# Tuning a minibinder against glutamate racemase

This site on glutamate racemase poses a mixed chemical problem. Its largely helical surface sets hydrophobic side chains among arginines and acidic residues, so a binder must cover greasy patches while accommodating the charges beside them.

Target: MPRSRRRSTGSRTHSPSSNAANPAVSGGAGRPIGVFDSGVGGLTVLRELRRQLPNESTIYLGDEARMPYGPREPAEVVGFTREAMRWFARADCKLVVIACNTATSVALETVRDEFPVPTIGVIRPGAAAALTATARRAVGVLATVLTVRSGAYVRALRDLDPLMDVAQMACPKLVPFVEGGKADSPEALEAVREYVEPLLTEGGVVRPVVDTLLLGCTHYPLLRGAIEKVAGRDVRVVDSATTTALAVREVLASHRLTQGAGRSEHALYCTGSVERFRGVARAIFREDLSEVRETRLNA

Starting minibinder, 81 residues: MTKEDKKESLEMVFGGGDLDEMLNNPEAQVNGAKVYGFVFKDLFTKEEMTDRLSELLEEFLPDKKKQKKFKKVVKETLKKL

Co-folded model of the target and the binder:
């Protein structure tokens, strides 16, 4: 039938493309680490990865067009995460980090079953960080609505220590402040107070006062100053970035995928508004070290 | 991995305190093996985890009797996962 020519040219969104899915064929250790988040928050994980693994190349994808993930249904977030995994497969990534706590909570097991690339989520590393920080086994988890509903952090913490007292707080107001560039505003501090203060007091109800706050969303480290101000000096505030980066290092070493000395390359992609993403990314890194490129996640 | 990388991995698994004290404490050995296994159980086999944690240990617990005891504790702890 049609001998129509193939060739596709013209302008379009940036999309890495590769048919080489076999890690051994693509030179293995030189292939990038993919980092996935619903928005800009995953740059906090990327920053720690770059600090701990300076020789590794990275490709970051923020799904700005469809954020926030926190209020969505589980099946919808699983679908979005599959699309991201296919996108990273086309980019020939040697390892994928699902930096998004919400996506980790509902999609990690599914995408590990469906994709051969080693895939690391942030919830088990985050739970491990909280365990080492708490002195009294009293951990408060600040997270999105969907992450709280999933119970993923409660299960993770109690799997580590059955005697762990875990309180969760769904914090739906916080991500919009971060994505809107208002993390330093008085309104953001007041929202933080609304969510954090109940975890610090009994309020007439018998509950252990938490001694550790686990930042169960990649956006919340960007509010760390406000969170620490409300929590006070006697409450430890931890996130998953450092422990996640250590887990990545271990997996790379185990698979003989650690990149040696040489030039590393870093790329930032988002769906949706490049201009909005770039503005918030600049605040996180203090300088725009990478061009942000638009892409699409197609079903 | 460098020796410093291995030290960081052990410290994150066993806590940020005195690593030598924790590596010689039987309760800390069990707890550290549980944390390691918890983080990596879906990524490595139990044999791989035992080998990796033992490899991390070798440079920080040079007494071979203590290495052998630690490896046994790790193996038995991970078996229960």
């Amino acid at each position: 039938m049609p001998r129509s020519r193939r060739r596709s040219t013209g302008s379009r969104t940036h999309s890495p493309s590769s048919n080489a899915a076999n890690p051994a064929v693509s030179g293995g250790a030189g292939r990038p680490i993919g980092v996935f988040d619903s928005g800009v928050g995953g740059l906090t994980v990327l920053r720690e990865l770059r600090r701990q693994l300076p020789n590794e190349s990275t490709i970051y994808l923020g799904d700005e067009a469809r954020m926030p993930y926190g209020p969505r249904e589980p099946a919808e977030v699983v679908g979005f995460t599959r699309e991201a995994m296919r996108w990273f497969a086309r980019a020939d990534c040697k390892l994928v980090v699902i930096a998004c706590n919400t996506a980790t909570s509902v999609a990690l097991e599914t995408v590990r079953d469906e994709f051969p690339v080693p895939t690391i989520g942030v919830i088990r590393p985050g739970a491990a960080a909280a365990l080492t920080a708490t002195a009294r086994r009293a951990v408060g988890v600040l997270a999105t609505v969907l992450t709280v509903r999933s119970g993923a952090y409660v299960r993770a913490l109690r799997d580590l220590d059955p005697l762990m007292d875990v309180a969760q707080m769904a914090c739906p107001k916080l991500v919009p402040f971060v994505e809107g560039g208002k993390a330093d505003s008085p309104e953001a501090l007041e929202a933080v107070r609304e969510y954090v203060e109940p975890l610090l007091t009994e309020g007439g109800v018998v509950r252990p006062v938490v001694d550790t706050l686990l930042l169960g969303c990649t956006h919340y480290p960007l509010l760390r100053g406000a969170i620490e101000k409300v929590a006070g000096r006697d409450v430890r505030v931890v996130d998953s970035a450092t422990t996640t980066a250590l887990a990545v290092r271990e997996v790379l070493a185990s698979h003989r995928l650690t990149q040696g000395a040489g030039r590393s390359e870093h790329a930032l992609y988002c769906t949706g508004s490049v201009e909005r993403f770039r503005g918030v990314a600049r605040a996180i890194f203090r300088e725009d070290l990478s061009e942000v490129r638009e892409t699409r996640l197609n079903a | 991995m460098t020796k410093e990388d291995k030290k960081e991995s052990l410290e994150m698994v066993f806590g940020g305190g005195d690593l030598d004290e924790m590596l010689n404490n039987p309760e800390a050995q069990v707890n550290g093996a549980k944390v390691y296994g918890f983080v990596f159980k879906d990524l490595f086999t139990k044999e791989e985890m035992t080998d990796r944690l033992s490899e991390l240990l070798e440079e920080f617990l040079p007494d071979k009797k203590k290495q052998k005891k630690f490896k046994k504790v790790v193996k038995e702890t991970l078996k229960k996962l």

All structures and outcomes here are computed predictions; no binding was measured.

Initially, the binder's first helix meets target Leu246 and Arg249, its third helix and following loop span target Arg112, Arg124 and Val251, and its fourth helix reaches target Glu250. Each design mutates the current lead, the best binder so far.

Design 1. Would Tyr36→Phe, Phe38→Asp, Lys41→Gln and Asp42→Val outcompete the starting binder? Prediction: No, they would plausibly lose badly. No reliable complex emerges. The mutations remove a hydrogen-bond donor to target Glu250, a ring against target Ala127 and Leu160, and a charge paired with target Arg112 and Arg124. Any of these could matter.

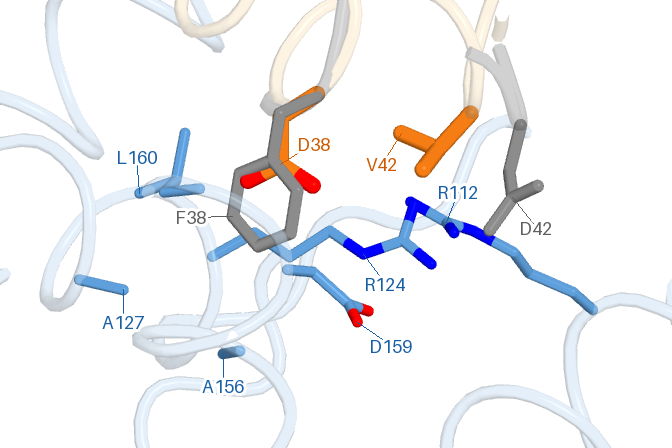
Phe38→Asp and Asp42→Val overlaid on the earlier pose (old side chains gray, new orange), with target Arg112, Arg124 and Leu160 in blue. Only one of the repeated predictions is pictured each time, with dashes for its possible hydrogen bonds; some don't hold up in repeat predictions, and the text doesn't count them.

Design 2. Are Phe38→Tyr and Val39→Trp positive, negative or null for affinity? Prediction: Strongly negative, most likely. Both enlarge third-helix side chains, and the binder finds no convincing placement. Its Val39 only grazes target Arg124, Ala128 and Ala247, but tryptophan may overfill that space.

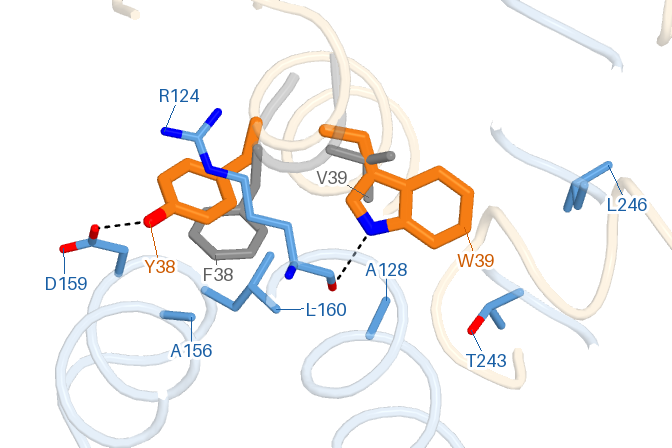
Phe38→Tyr and Val39→Trp near target Arg124, Ala128 and Leu160.

Design 3. Would Ser9→Arg, Phe40→Val, Lys41→Glu and Arg52→His leave binding unaffected? Prediction: No, binding would drop. Binder Glu41 gains salt bridges to target Arg112 and Arg124. The costs apparently outweigh this: binder Arg9 approaches the like-charged target Arg249, Val40 loses target Ala247 and Val251, and His52 gives up the salt bridge to target Glu250.

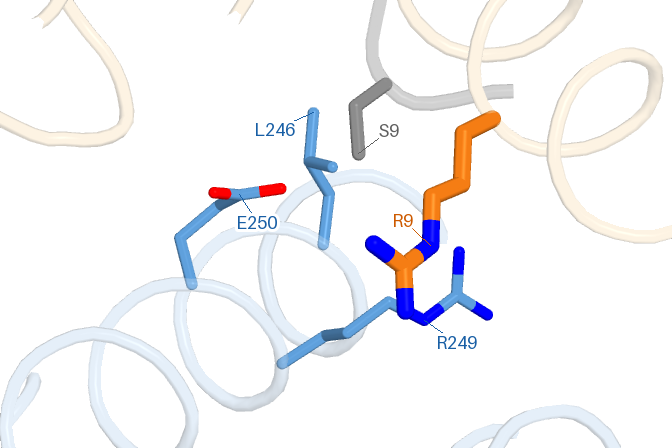
Ser9→Arg beside target Leu246, Arg249 and Glu250.

Design 4. Leu43→Phe with Phe44→Leu: keep, cut or indifferent? Prediction: Keep; binding improves. In the binder's loop, position 43 extends its reach from target Arg112 to Thr119, Ile120 and Val251, while position 44 releases Val251 but retains target Ser254. The broader packing may explain the gain. This becomes the current lead.

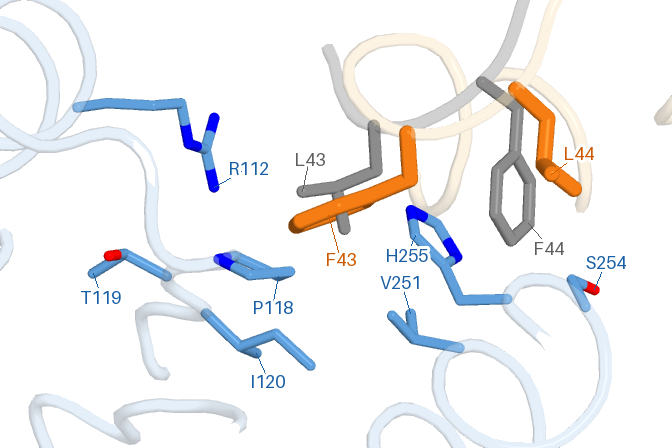
Leu43→Phe and Phe44→Leu with target Ile120, Val251 and Ser254.

Design 5. What are Asp5→Trp, Glu8→Asp, Val39→Trp and Leu44→Asp likely to do to binding? Prediction: Likely diminish it sharply. Both first-helix salt-bridge partners of target Arg249 change, and a charge replaces the leucine against target Ser254. Without a dependable structure, the cause stays open.

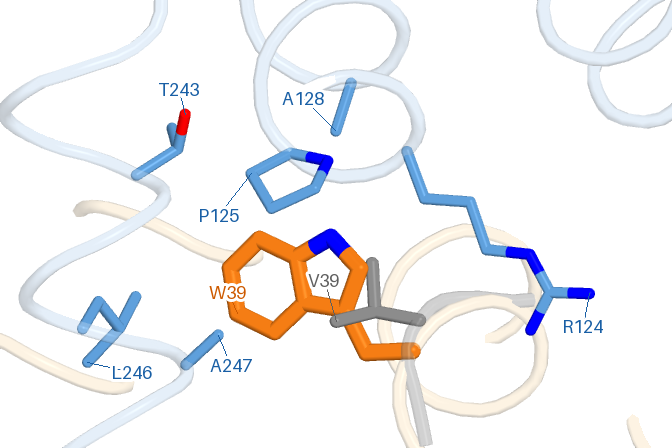
Val39→Trp among target Pro125, Ala128 and Ala247.

Design 6. Is complex formation favored or disfavored by Phe38→Tyr and Phe40→Asn? Prediction: Heavily disfavored. The binder's placement becomes uncertain. Both mutations add polarity where its rings cover hydrophobic target residues, including Leu160 and Val251. Tyrosine at 38 again accompanies a loss, though not by itself.

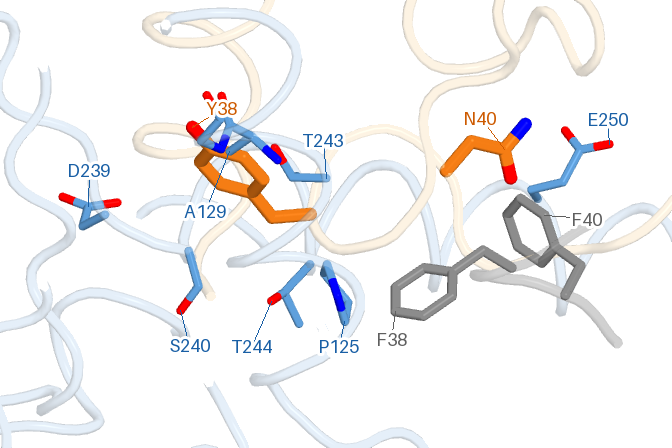
Phe38→Tyr and Phe40→Asn overlaid on the earlier pose, with target Pro125, Thr243 and Glu250.

Design 7. Would Met12→Ser, Gly15→Ser, Asp42→Ala and Arg52→Lys outcompete the current lead? Prediction: No, they would plausibly fall far behind. No trustworthy arrangement appears. Serine probably cannot replace methionine against target Thr243 and Leu246, and alanine cannot form salt bridges with target Arg112 and Arg124.

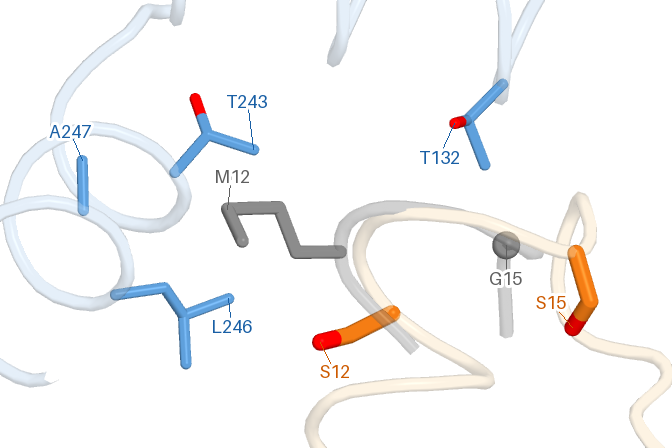
Met12→Ser and Gly15→Ser near target Thr132, Thr243 and Leu246.

Design 8. How do Asp5→Glu and Glu8→Tyr rate for affinity? Prediction: Very negative, most likely. Both original acids pair with target Arg249. Lengthening one and neutralizing the other may disrupt that pairing, although the modelled complex is too uncertain to confirm it.

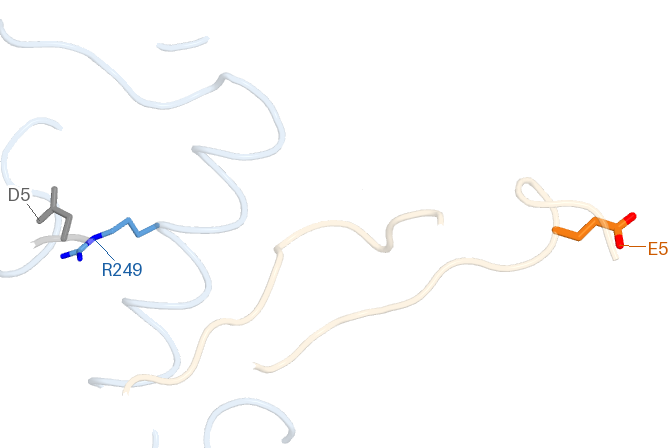
Asp5→Glu overlaid on the earlier pose beside target Arg249.

Design 9. Is it true that Tyr36→His and Asp42→Glu leave binding unaffected? Prediction: No, binding would drop steeply. The original side chains hydrogen-bond to target Glu250 and pair with target Arg112 and Arg124, respectively. Their replacements offer similar chemistry but yield no credible complex, suggesting that reach and geometry matter.

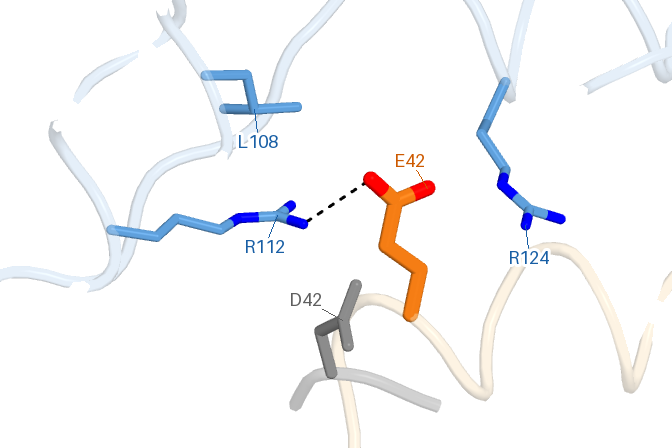
Asp42→Glu with target Leu108, Arg112 and Arg124.

Design 10. What's the call on Val39→Met with Lys41→Gln? Prediction: Keep; binding improves. Flexible methionine settles against target Arg124 and Pro125, where valine hardly reaches the surface. Glutamine removes a positive charge near that same arginine. Either could help, and both enter the current lead.

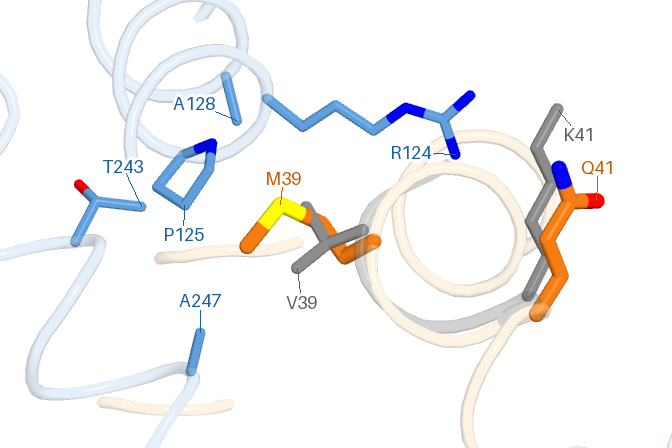
Val39→Met and Lys41→Gln near target Arg124 and Pro125.

Design 11. What should Met12→Thr, Phe38→Met, Phe43→Tyr and Arg52→Trp do to binding? Prediction: Likely diminish it greatly. Binder Tyr43 adds hydrogen bonds to target Arg112 and the Thr119 backbone, and binder Thr12 keeps methionine's partners. However, Met38 loses target Ala127 and Ala156, and Trp52 forfeits the salt bridge to target Glu250, possibly the larger effects.

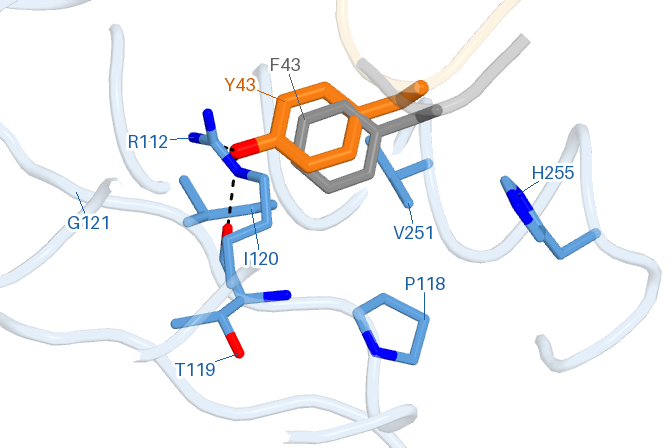
Phe43→Tyr with target Arg112, Thr119 and Ile120.

Design 12. Do Phe43→Leu and Glu48→Gln favor or disfavor complex formation? Prediction: Neither; formation is about the same. Leucine loses target Pro118 and Thr119 but makes a backbone hydrogen bond to target His255. Glutamine, in the binder's fourth helix, newly bonds to the target Ser254 backbone. Gains and losses seem to cancel, and the current lead stays.

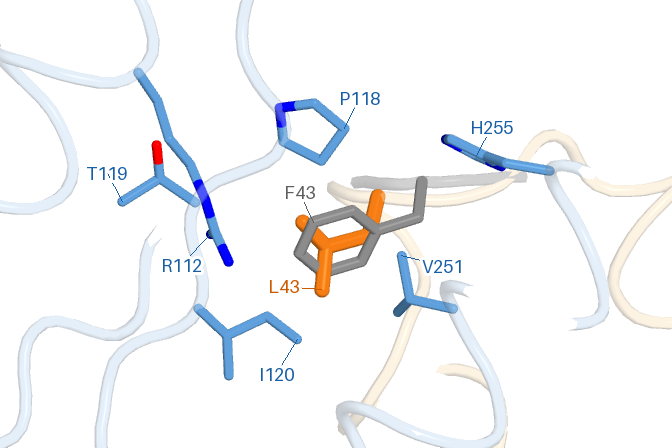
Phe43→Leu near target Pro118, Thr119 and His255.

Design 13. Would Gly37→Ala, Phe43→Leu, Glu48→Gln and Leu57→Ile outcompete the current lead? Prediction: Yes, plausibly they would. Binder Leu43 again bonds to target His255, while Gln48 only brushes the target. The additions to design 12, Ala37 and Ile57, make no lasting target contact, so contacts do not explain the gain; alanine may stabilize the third helix. All four carry forward.

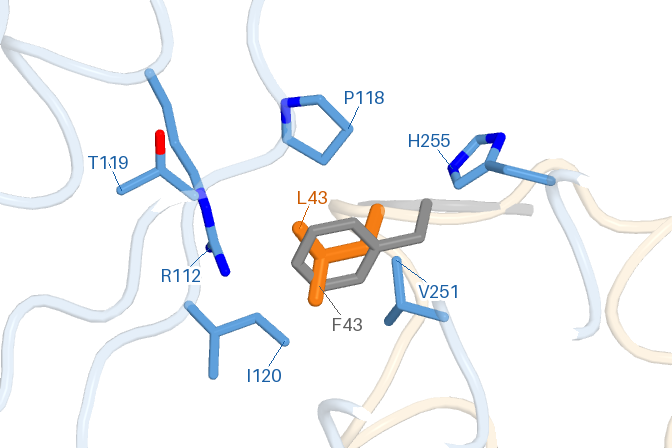
Phe43→Leu with target Arg112, Ile120, Val251 and His255.

Design 14. Are Met39→Val and Gln48→Glu positive, negative or null for affinity? Prediction: Strongly negative, most likely. Valine gives up packing against target Pro125, while position 48 stays peripheral. Binder Leu43 also loses its bond to target His255. This suggests that reach at 39 matters, though the restored charge may contribute.

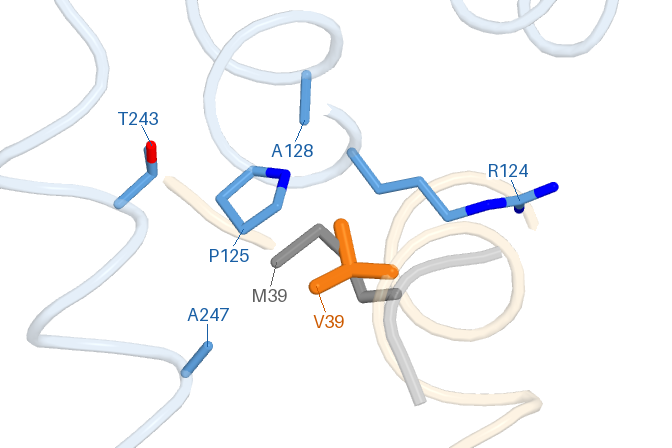
Met39→Val near target Arg124, Pro125 and Ala128.

Design 15. Would Met39→Ile and Phe40→Gln leave binding unaffected? Prediction: Yes, essentially unaffected. Isoleucine trades target Pro125 for Ala128 and Ala247, perhaps compensating as glutamine releases target Ala247 and Val251. Binder Asp5 also lets go of target Arg249. Neither mutation is retained.

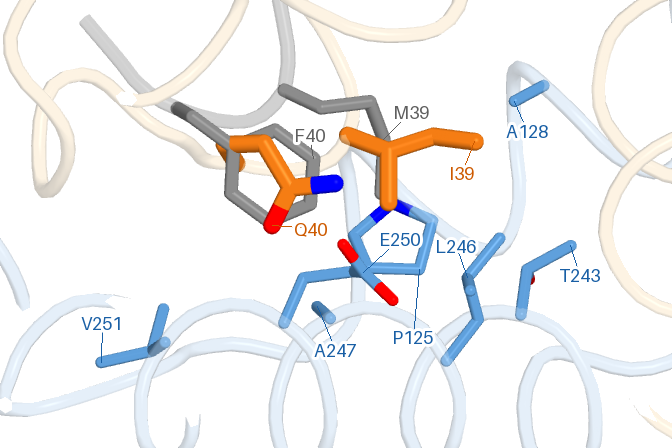
Met39→Ile and Phe40→Gln with target Ala128, Ala247 and Glu250.

Design 16. Asp5→Ser, Phe40→His, Leu44→Met and Glu58→Lys: keep, cut or indifferent? Prediction: Indifferent; binding is flat. Serine loses the salt bridge to target Arg249, histidine loses target Val251, methionine loses target His255, and lysine stays off the interface. New contacts, including binder Glu8 with target Arg51, may compensate. The current lead stands.

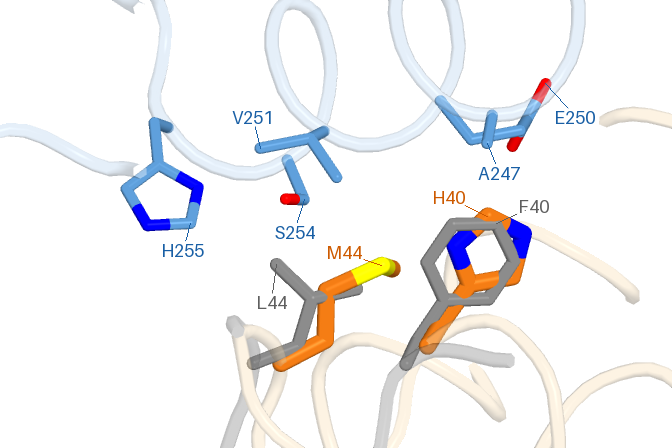
Phe40→His and Leu44→Met near target Ala247, Glu250 and Ser254.

Design 17. What are Asp5→Ser and Leu56→Ile likely to do to binding? Prediction: Likely diminish it. Serine still touches target Arg249 but loses both the salt bridge and the backbone hydrogen bond, the latter preserved in design 16. Position 56 skims target Glu250 either way, though isoleucine could disturb the binder's own packing.

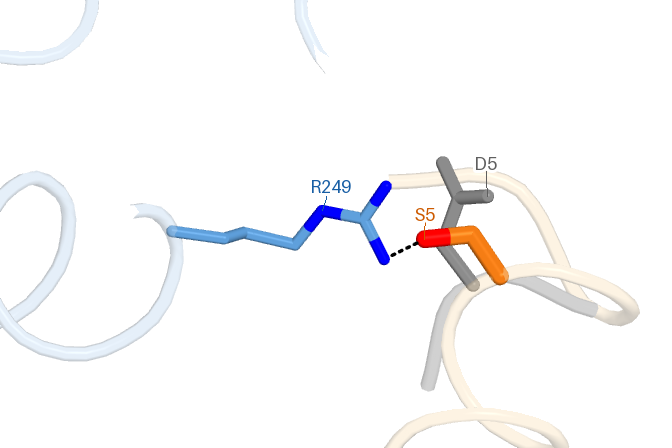
Asp5→Ser beside target Arg249.

Design 13 is the best overall, predicted to bind far better than the start, with a confidently modelled interface. It carries Gly37→Ala, Val39→Met, Lys41→Gln, Phe44→Leu, Glu48→Gln and Leu57→Ile, with position 43 back at leucine.

Final sequence: MTKEDKKESLEMVFGGGDLDEMLNNPEAQVNGAKVYAFMFQDLLTKEQMTDRLSELIEEFLPDKKKQKKFKKVVKETLKKL

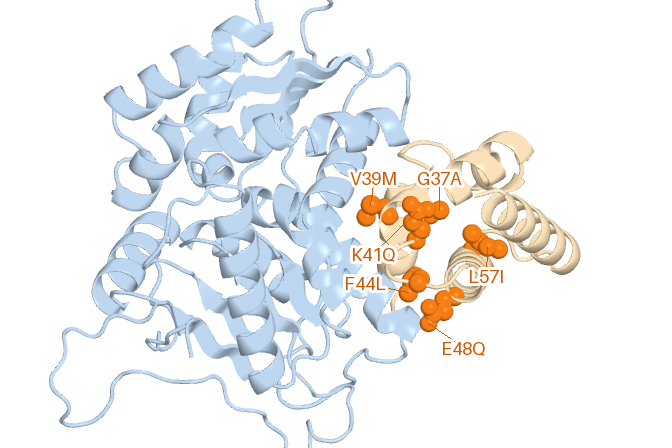
The final complex, with the target pale blue, the binder pale orange and side chains that differ from the start as orange spheres.

The predictions favor a hydrophobic center on the binder: Phe38 against target Ala127, Ala156 and Leu160, Met39 against target Pro125, and leucine or phenylalanine at 43 against target Ile120 and Val251. Binder Met12 and Leu44 extend the packing. Around these, they favor complementary polar groups: acids at 5 and 8 for target Arg249, Asp42 for target Arg112, Tyr36 and Arg52 for target Glu250, and neutral Gln41 near target Arg124.

Binder position 40 appears more forgiving, accepting glutamine or histidine in some combinations. The predictions discourage replacing binder Phe38 or Asp42, putting tryptophan at 39, or adding positive charge beside the target's arginines. Because the mutations all come in groups, these single-position preferences remain inferences.